# Mutations in a helical minibinder against a Sulfolobaceae PIN domain protein

The starting design is a 63-residue minibinder that lays two helices against its target, a PIN domain-containing protein from Sulfolobaceae. Every complex described here is a computed model, and every binding outcome is a prediction drawn from such models.

Target: MEKKLLDHSELMVDTSLLLPFLGIKVRGVDENLLEGKNVYYPSLMLVELIAVVIKEARKLGLGLIPQDAIKGLSYINHTVNLVPMEELDLNLVYDIISKGWNDIFDAILYSSHNFTKIPLVTLDRAFYEFLKANRFDTSGIILITR

Starting design: QSLSELKKTAFQAYMNYLLFLRLHADVDDDDEDAGEISATADALWQAAYSASIEYLKEYQRQQ

In silico complex, binder last:
Amino acid sequence: MEKKLLDHSELMVDTSLLLPFLGIKVRGVDENLLEGKNVYYPSLMLVELIAVVIKEARKLGLGLIPQDAIKGLSYINHTVNLVPMEELDLNLVYDIISKGWNDIFDAILYSSHNFTKIPLVTLDRAFYEFLKANRFDTSGIILITR
Amino acid sequence: QSLSELKKTAFQAYMNYLLFLRLHADVDDDDEDAGEISATADALWQAAYSASIEYLKEYQRQQ
Repeated sequence: MEKKLLDHSELMVDTSLLLPFLGIKVRGVDENLLEGKNVYYPSLMLVELIAVVIKEARKLGLGLIPQDAIKGLSYINHTVNLVPMEELDLNLVYDIISKGWNDIFDAILYSSHNFTKIPLVTLDRAFYEFLKANRFDTSGIILITR
Repeated sequence: QSLSELKKTAFQAYMNYLLFLRLHADVDDDDEDAGEISATADALWQAAYSASIEYLKEYQRQQ
């Protein structure tokens, strides 16, 4: 797993890889996986990070969003290279959705990866296999197994 | 300072902050050290925030 990342200085990451920076544990994800990397993430997906923080806070019964999560969002916003909407192919997003994958954030992530050619790191085997089965290019995707 | 060095500094500062929080996660408000722990956490966050802003400023300057 970690060997696959050694050869890459620039990585686009799925949401799960950023969650530990917000104080949310993800099995198989260590914050240090991204040390020394130029990390990329679609700017449109910042709303997904916020949604996950809210879902986690509700799951834990918290009265307020933890300040640690808010600070982590600020850190991400300052240090992660946010891919702008212009570097997104909406026709590719539509194609993925039309073929039966309902998660628009996954479609945005793949489309940003495809447009920028930055290697995509993901834990989502189901999405990876969906992309392969529907003949989308997966040669730049690094699947991390848990 | 290069962007790479500034990012490394920001990353290390933020990791120091996260590690400190993890080490003190079970300290309640009644603990006699709670004030000192809170002050240290604040200082670590301020270092991380400052380093992240320095990175962002240099990134924007180079655009």

On binder helix 1, F11, Y14 and M15 gather around target F21. K7 hydrogen-bonds to target N38, R22 forms a salt bridge with target E31, and Y17 and L21 rest against target K71 and D68, respectively. On helix 2, Y49, S52, I53 and L56 surround target H78, while W45 meets target K71 and Y55 meets target T79.

Each round mutates the working design, the best binder so far, and is judged against it.

## Round 1: S52E

Swapped into the working design, S52E impairs predicted binding. The small serine sits against target H78 and hydrogen-bonds to it. Glutamate is longer and charged, so it may not fit this space, and the variant cannot be placed reliably on the target. S52 stays.

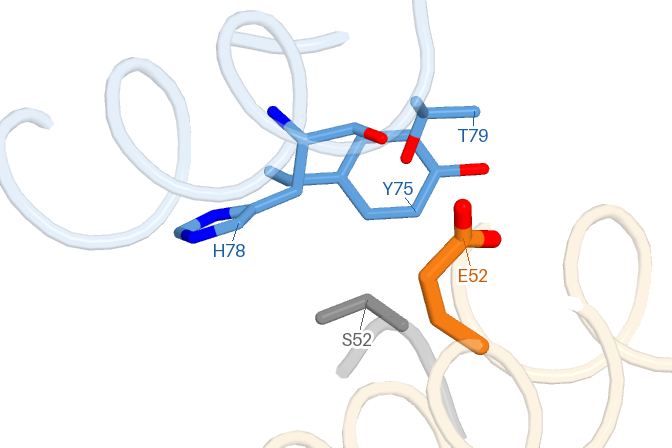
S52E near target Y75, H78 and T79, with the old side chain gray, the new one orange and target residues blue. In every panel, a dashed line is a polar contact in that particular model; the description keeps to bonds found in a majority of the models.

## Round 2: Y14M

Predicted affinity after Y14M is about unchanged. Tyrosine lies against target F21 and Y75 and hydrogen-bonds to the F21 backbone. With methionine, the binder adopts a different pose in which M14 meets target L44, so the tie says little about methionine at the original site. Y14 is retained.

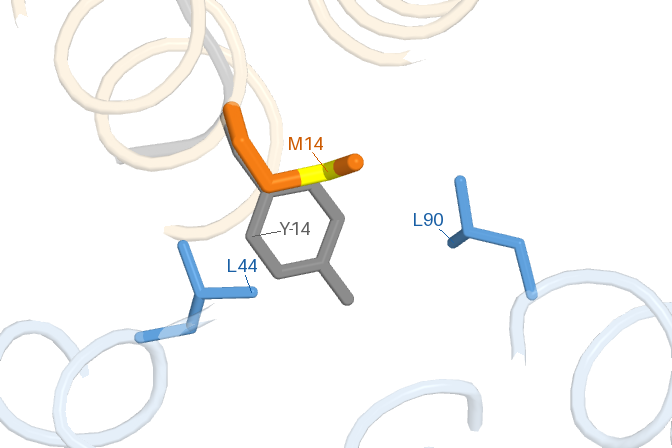
Y14M near target L44 and L90, with the old binder laid onto the new pose.

## Round 3: Y14W

The Y14W form is predicted to perform worse than the working design. Tryptophan is still aromatic, but it is bulkier and lacks the hydroxyl that bonds to the backbone of target F21. Either difference could explain why no dependable pose emerges, and the mutation is dropped.

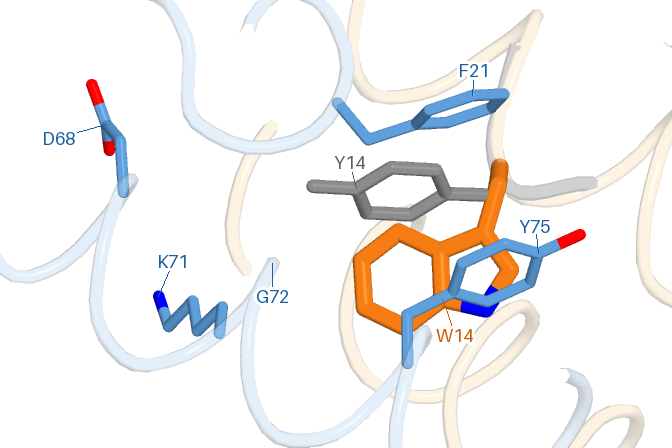
Y14W overlaid on the earlier pose, near target F21, G72 and Y75.

## Round 4: F11V

Compared with the working design, F11V produces looser predicted binding. The phenylalanine ring contacts target F21 and E35, whereas the valine variant's placement is uncertain. A short, branched side chain probably cannot cover the same surface, and F11 is kept.

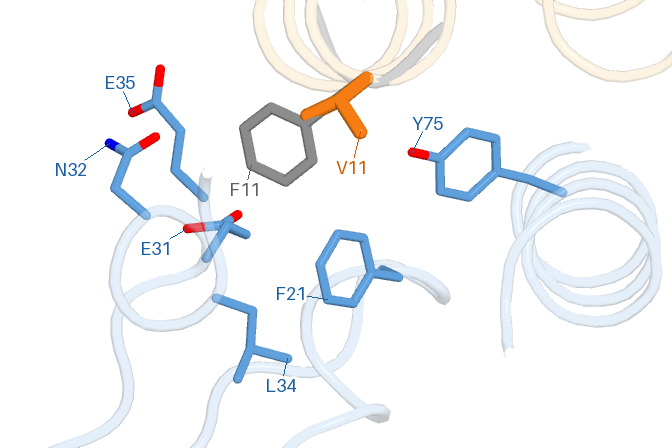
F11V overlaid on the earlier pose, near target F21, L34 and E35.

## Round 5: F11E

Introducing F11E weakens modelled binding. It takes away the ring that lies on target F21 and would bring a negative charge close to target E35, with no convincing pose resulting. Together with valine, this suggests a need for a large nonpolar side chain. F11 remains.

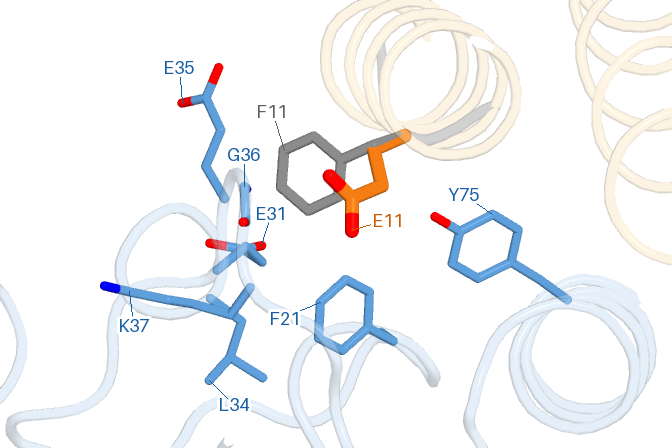
F11E overlaid on the earlier pose, near target F21, E31 and E35.

## Round 6: S52N

Computed affinity after S52N is reduced. Asparagine could in principle replace the serine's hydrogen bond to target H78, yet the model settles on no clear pose. Polarity alone seems insufficient where space is tight, and serine is retained.

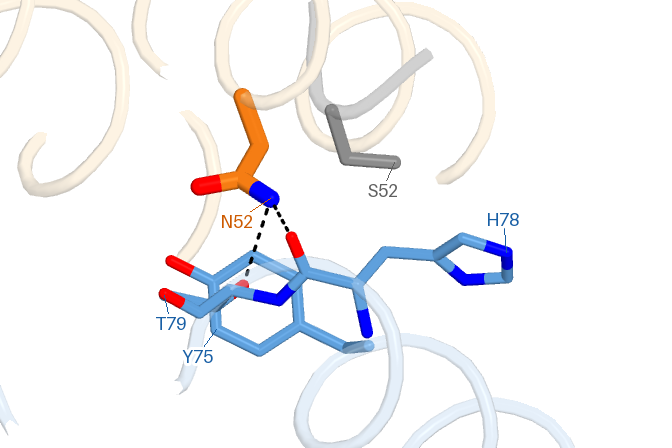
S52N beside target Y75, H78 and T79.

## Round 7: Y59R

Against the target, the Y59R form is predicted to perform far better than the working design. Tyrosine, near the end of helix 2, only grazes target N81. Arginine hydrogen-bonds both to that strand residue and to the backbone of target T79, probably because its long, flexible side chain brings donor groups within reach of their oxygens. Y59R is carried forward.

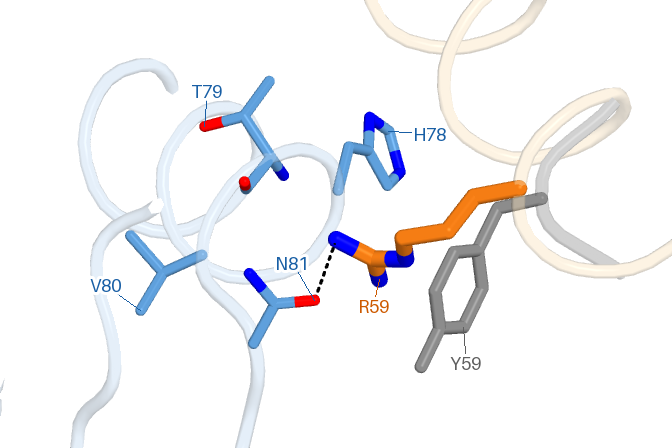
Y59R beside target H78, T79, V80 and N81.

## Round 8: R59L

R59L gives far looser predicted binding than the new working design. A leucine side chain cannot make the arginine's hydrogen bonds to target T79 and N81, and the variant has no reliable pose. This supports a polar role for the position, and R59 stays.

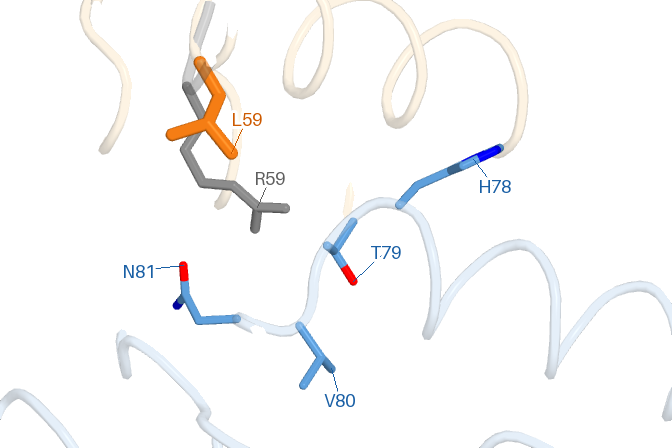
R59L beside target H78, T79, V80 and N81.

## Round 9: S52I

Placed in the working design, S52I severely impairs predicted binding. Isoleucine replaces the hydroxyl that bonds to target H78 with branched, nonpolar bulk, leaving the complex poorly defined. The charged, polar and nonpolar replacements tried are all larger than serine, so crowding is a plausible common cause. S52 is kept.

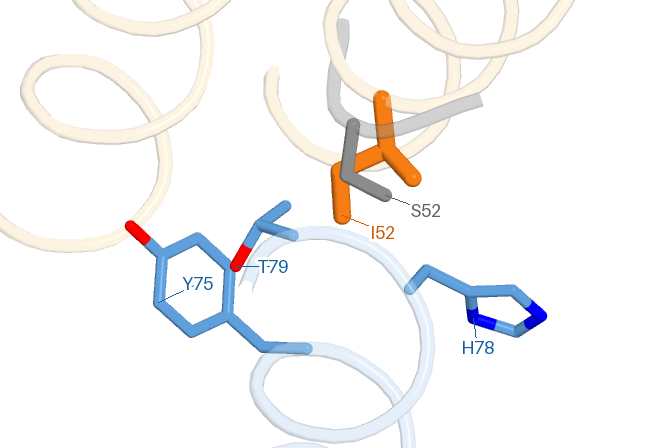
S52I beside target Y75, H78 and T79.

## Round 10: L56T

Expected affinity falls after L56T. Leucine rests against target H78, while threonine hydrogen-bonds to its backbone. However, binder Y49 and S52 lose their packing against that histidine, and the S52 hydrogen bond goes too. The new bond apparently does not repay these losses, and the mutation is set aside.

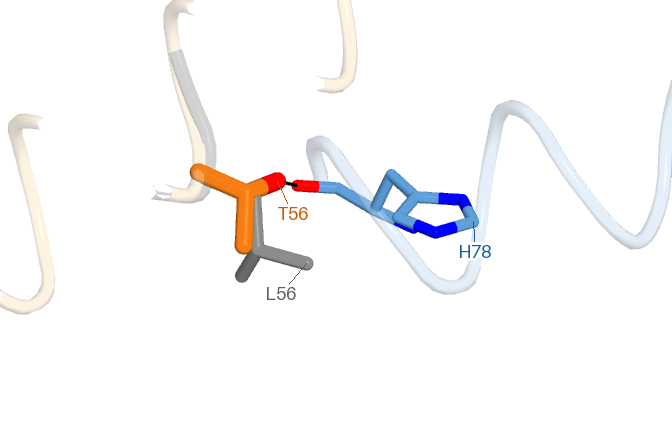
L56T beside target H78.

## Round 11: Q12M

The Q12M form is predicted to bind less well than the working design. At this helix 1 position, glutamine and methionine each make only glancing contact with target E35, so the contacts do not explain the difference. Q12 remains.

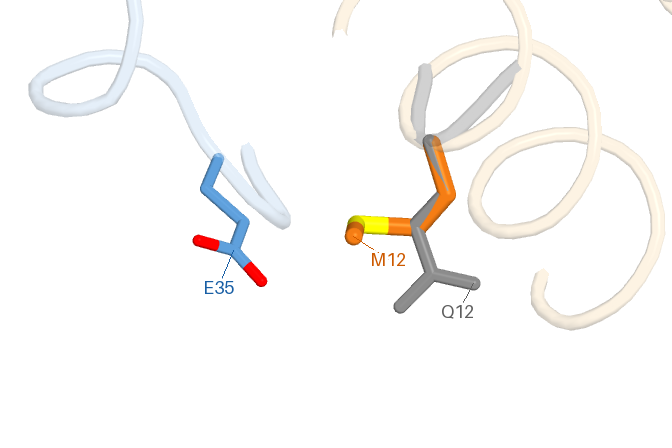
Q12M beside target E35.

## Round 12: Y14L

Relative to the working design, Y14L produces much looser computed binding. Leucine offers neither an aromatic ring for target F21 and Y75 nor a hydroxyl for the F21 backbone, and its pose is unresolved. Hydrophobic character alone appears inadequate at this site, and Y14 stays.

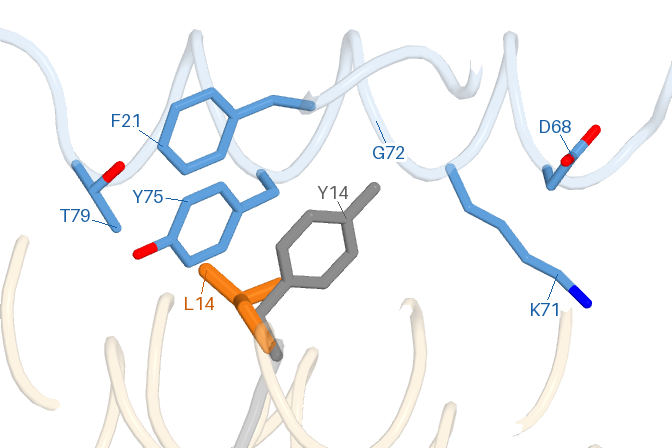
Y14L overlaid on the earlier pose, near target F21, G72 and Y75.

## Round 13: Y14F

Swapping in Y14F sharply weakens predicted binding. Phenylalanine keeps the ring and removes only the hydroxyl, yet the binder no longer docks with confidence. This points to the hydrogen bond with the backbone of target F21 as an anchor for the pose. Tyrosine is retained.

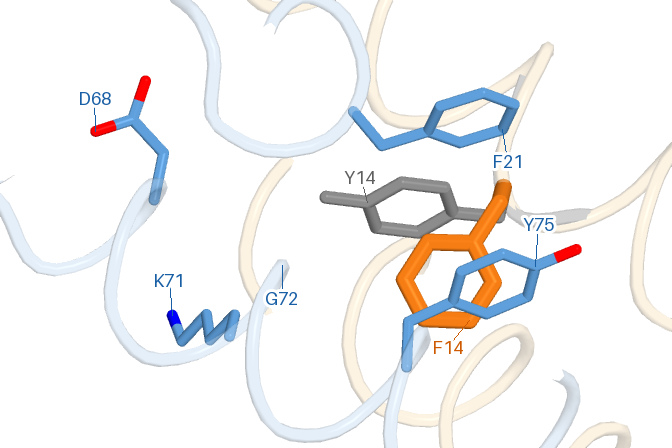
Y14F overlaid on the earlier pose, near target F21, G72 and Y75.

## Round 14: L18Y

Predicted affinity after L18Y is greatly reduced. This helix 1 leucine only brushes target P20 and F21, but light contact need not mean spare room. The larger, rigid tyrosine may collide with this patch, although its placement is too uncertain to tell. L18 stays.

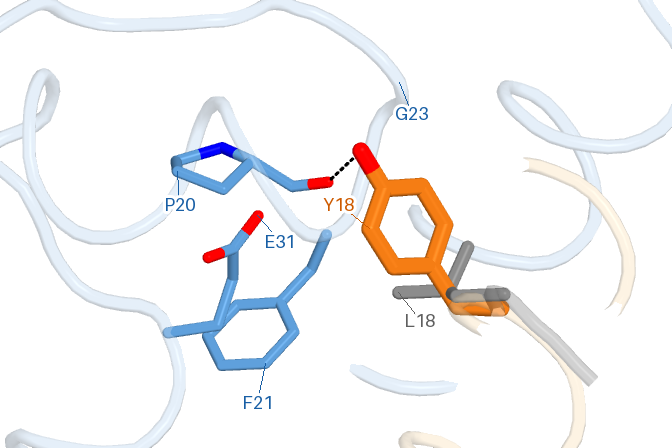
L18Y beside target P20, F21, G23 and E31.

## Round 15: Y14W

The Y14W form, now tested alongside binder R59, is predicted to perform far worse than the working design. As in round 3, no trustworthy pose is found. The arginine's bonds on helix 2 seem unable to make up for disturbing the tyrosine's fit against target F21 and Y75, and Y14 is kept.

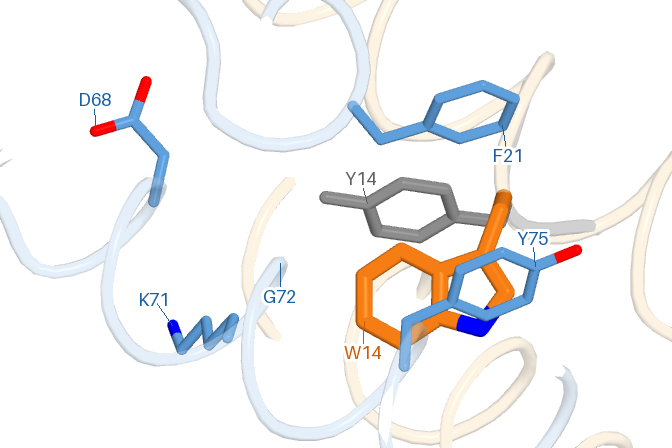
Y14W overlaid on the earlier pose, near target F21, K71 and Y75.

## Round 16: L56K

Compared with the working design, L56K produces tighter predicted binding. Lysine rests against target H78 as leucine does, probably through its long hydrocarbon stem. On the other helix, binder K7 gains a hydrogen bond to the backbone of target G36, which may reflect a small shift in how the binder sits. L56K is carried forward.

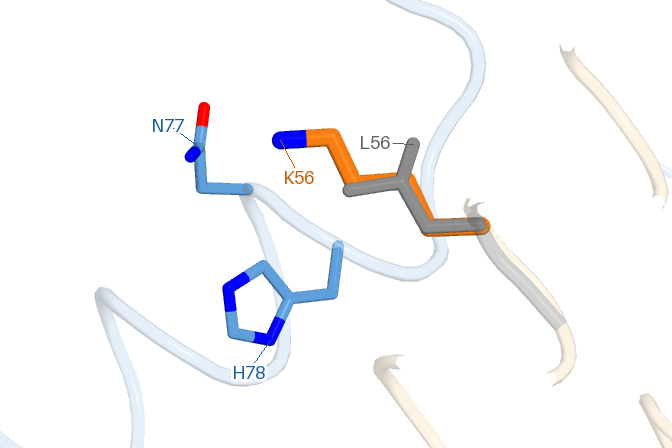
L56K beside target N77 and H78.

## Round 17: R59Y

Restoring the original tyrosine with R59Y impairs modelled binding. Arginine now hydrogen-bonds to target N81 and the backbone of H78 and T79, whereas tyrosine keeps only the N81 bond. Binder K7 also loses its hold on target G36, and S52 its packing against target Y75. The backbone bonds appear central to arginine's advantage, and R59 stays.

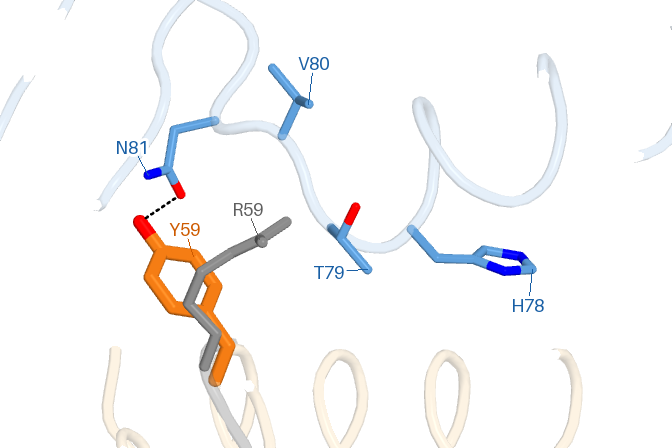
R59Y beside target H78, T79, V80 and N81.

## Round 18: S4E

Computed affinity improves after S4E. Serine, early in helix 1, has no consistent contact with the target, and glutamate only skims target G36 and N38. Such light contacts do not explain the gain, though glutamate may stabilize the helix or steady binder K7 one turn away. S4E joins the working design.

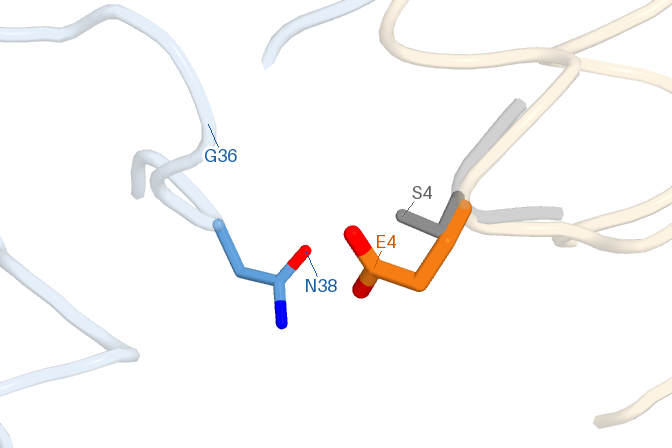
S4E beside target G36 and N38.

## Round 19: Y55L

The Y55L form is predicted to perform worse than the working design. Both side chains lie against target T79, but with leucine, binder S52 loses contact with target Y75 and R59 loses its bond to the backbone of target H78. The larger ring may help seat helix 2, and Y55 is retained.

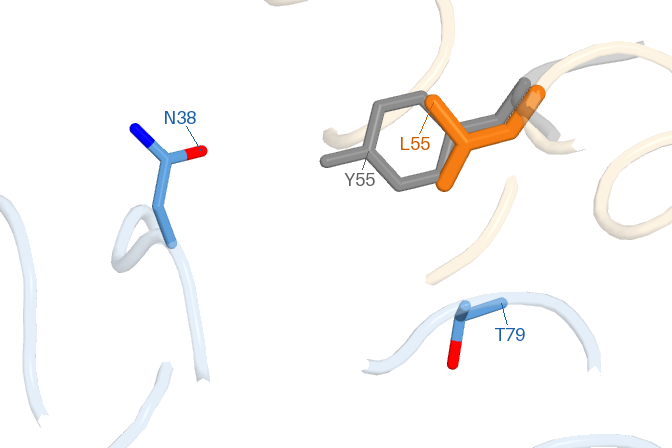
Y55L beside target N38 and T79.

## The final design: S4E, L56K and Y59R

The best design overall carries S4E, L56K and Y59R. It is predicted to bind far better than the start, and its interface is modelled with confidence.

Final design: QSLEELKKTAFQAYMNYLLFLRLHADVDDDDEDAGEISATADALWQAAYSASIEYKKERQRQQ

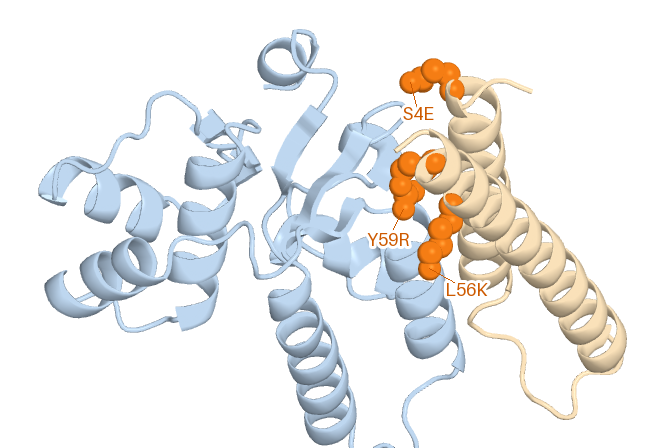
The final complex, with the target pale blue, the binder pale orange and the side chains of S4E, L56K and Y59R as orange spheres.

## What this target wants from a binder

The predictions favor a binder that grips two patches. Around target F21, helix 1 does best with a large nonpolar ring at position 11 and tyrosine at 14, whose hydroxyl reaches the target backbone. Around target H78, T79 and N81, helix 2 does best with a small serine at 52, tyrosine at 55, a long lysine at 56 and arginine at 59 to donate hydrogen bonds. Glutamate at peripheral position 4 also helps.

The predictions disfavor enlarging binder S52 or L18, putting a small or acidic residue at 11, or placing other aromatics or leucine at 14. They also count against methionine at 12, threonine at 56 and leucine at 55 or 59. Keeping a local contact is not sufficient when neighboring residues lose theirs.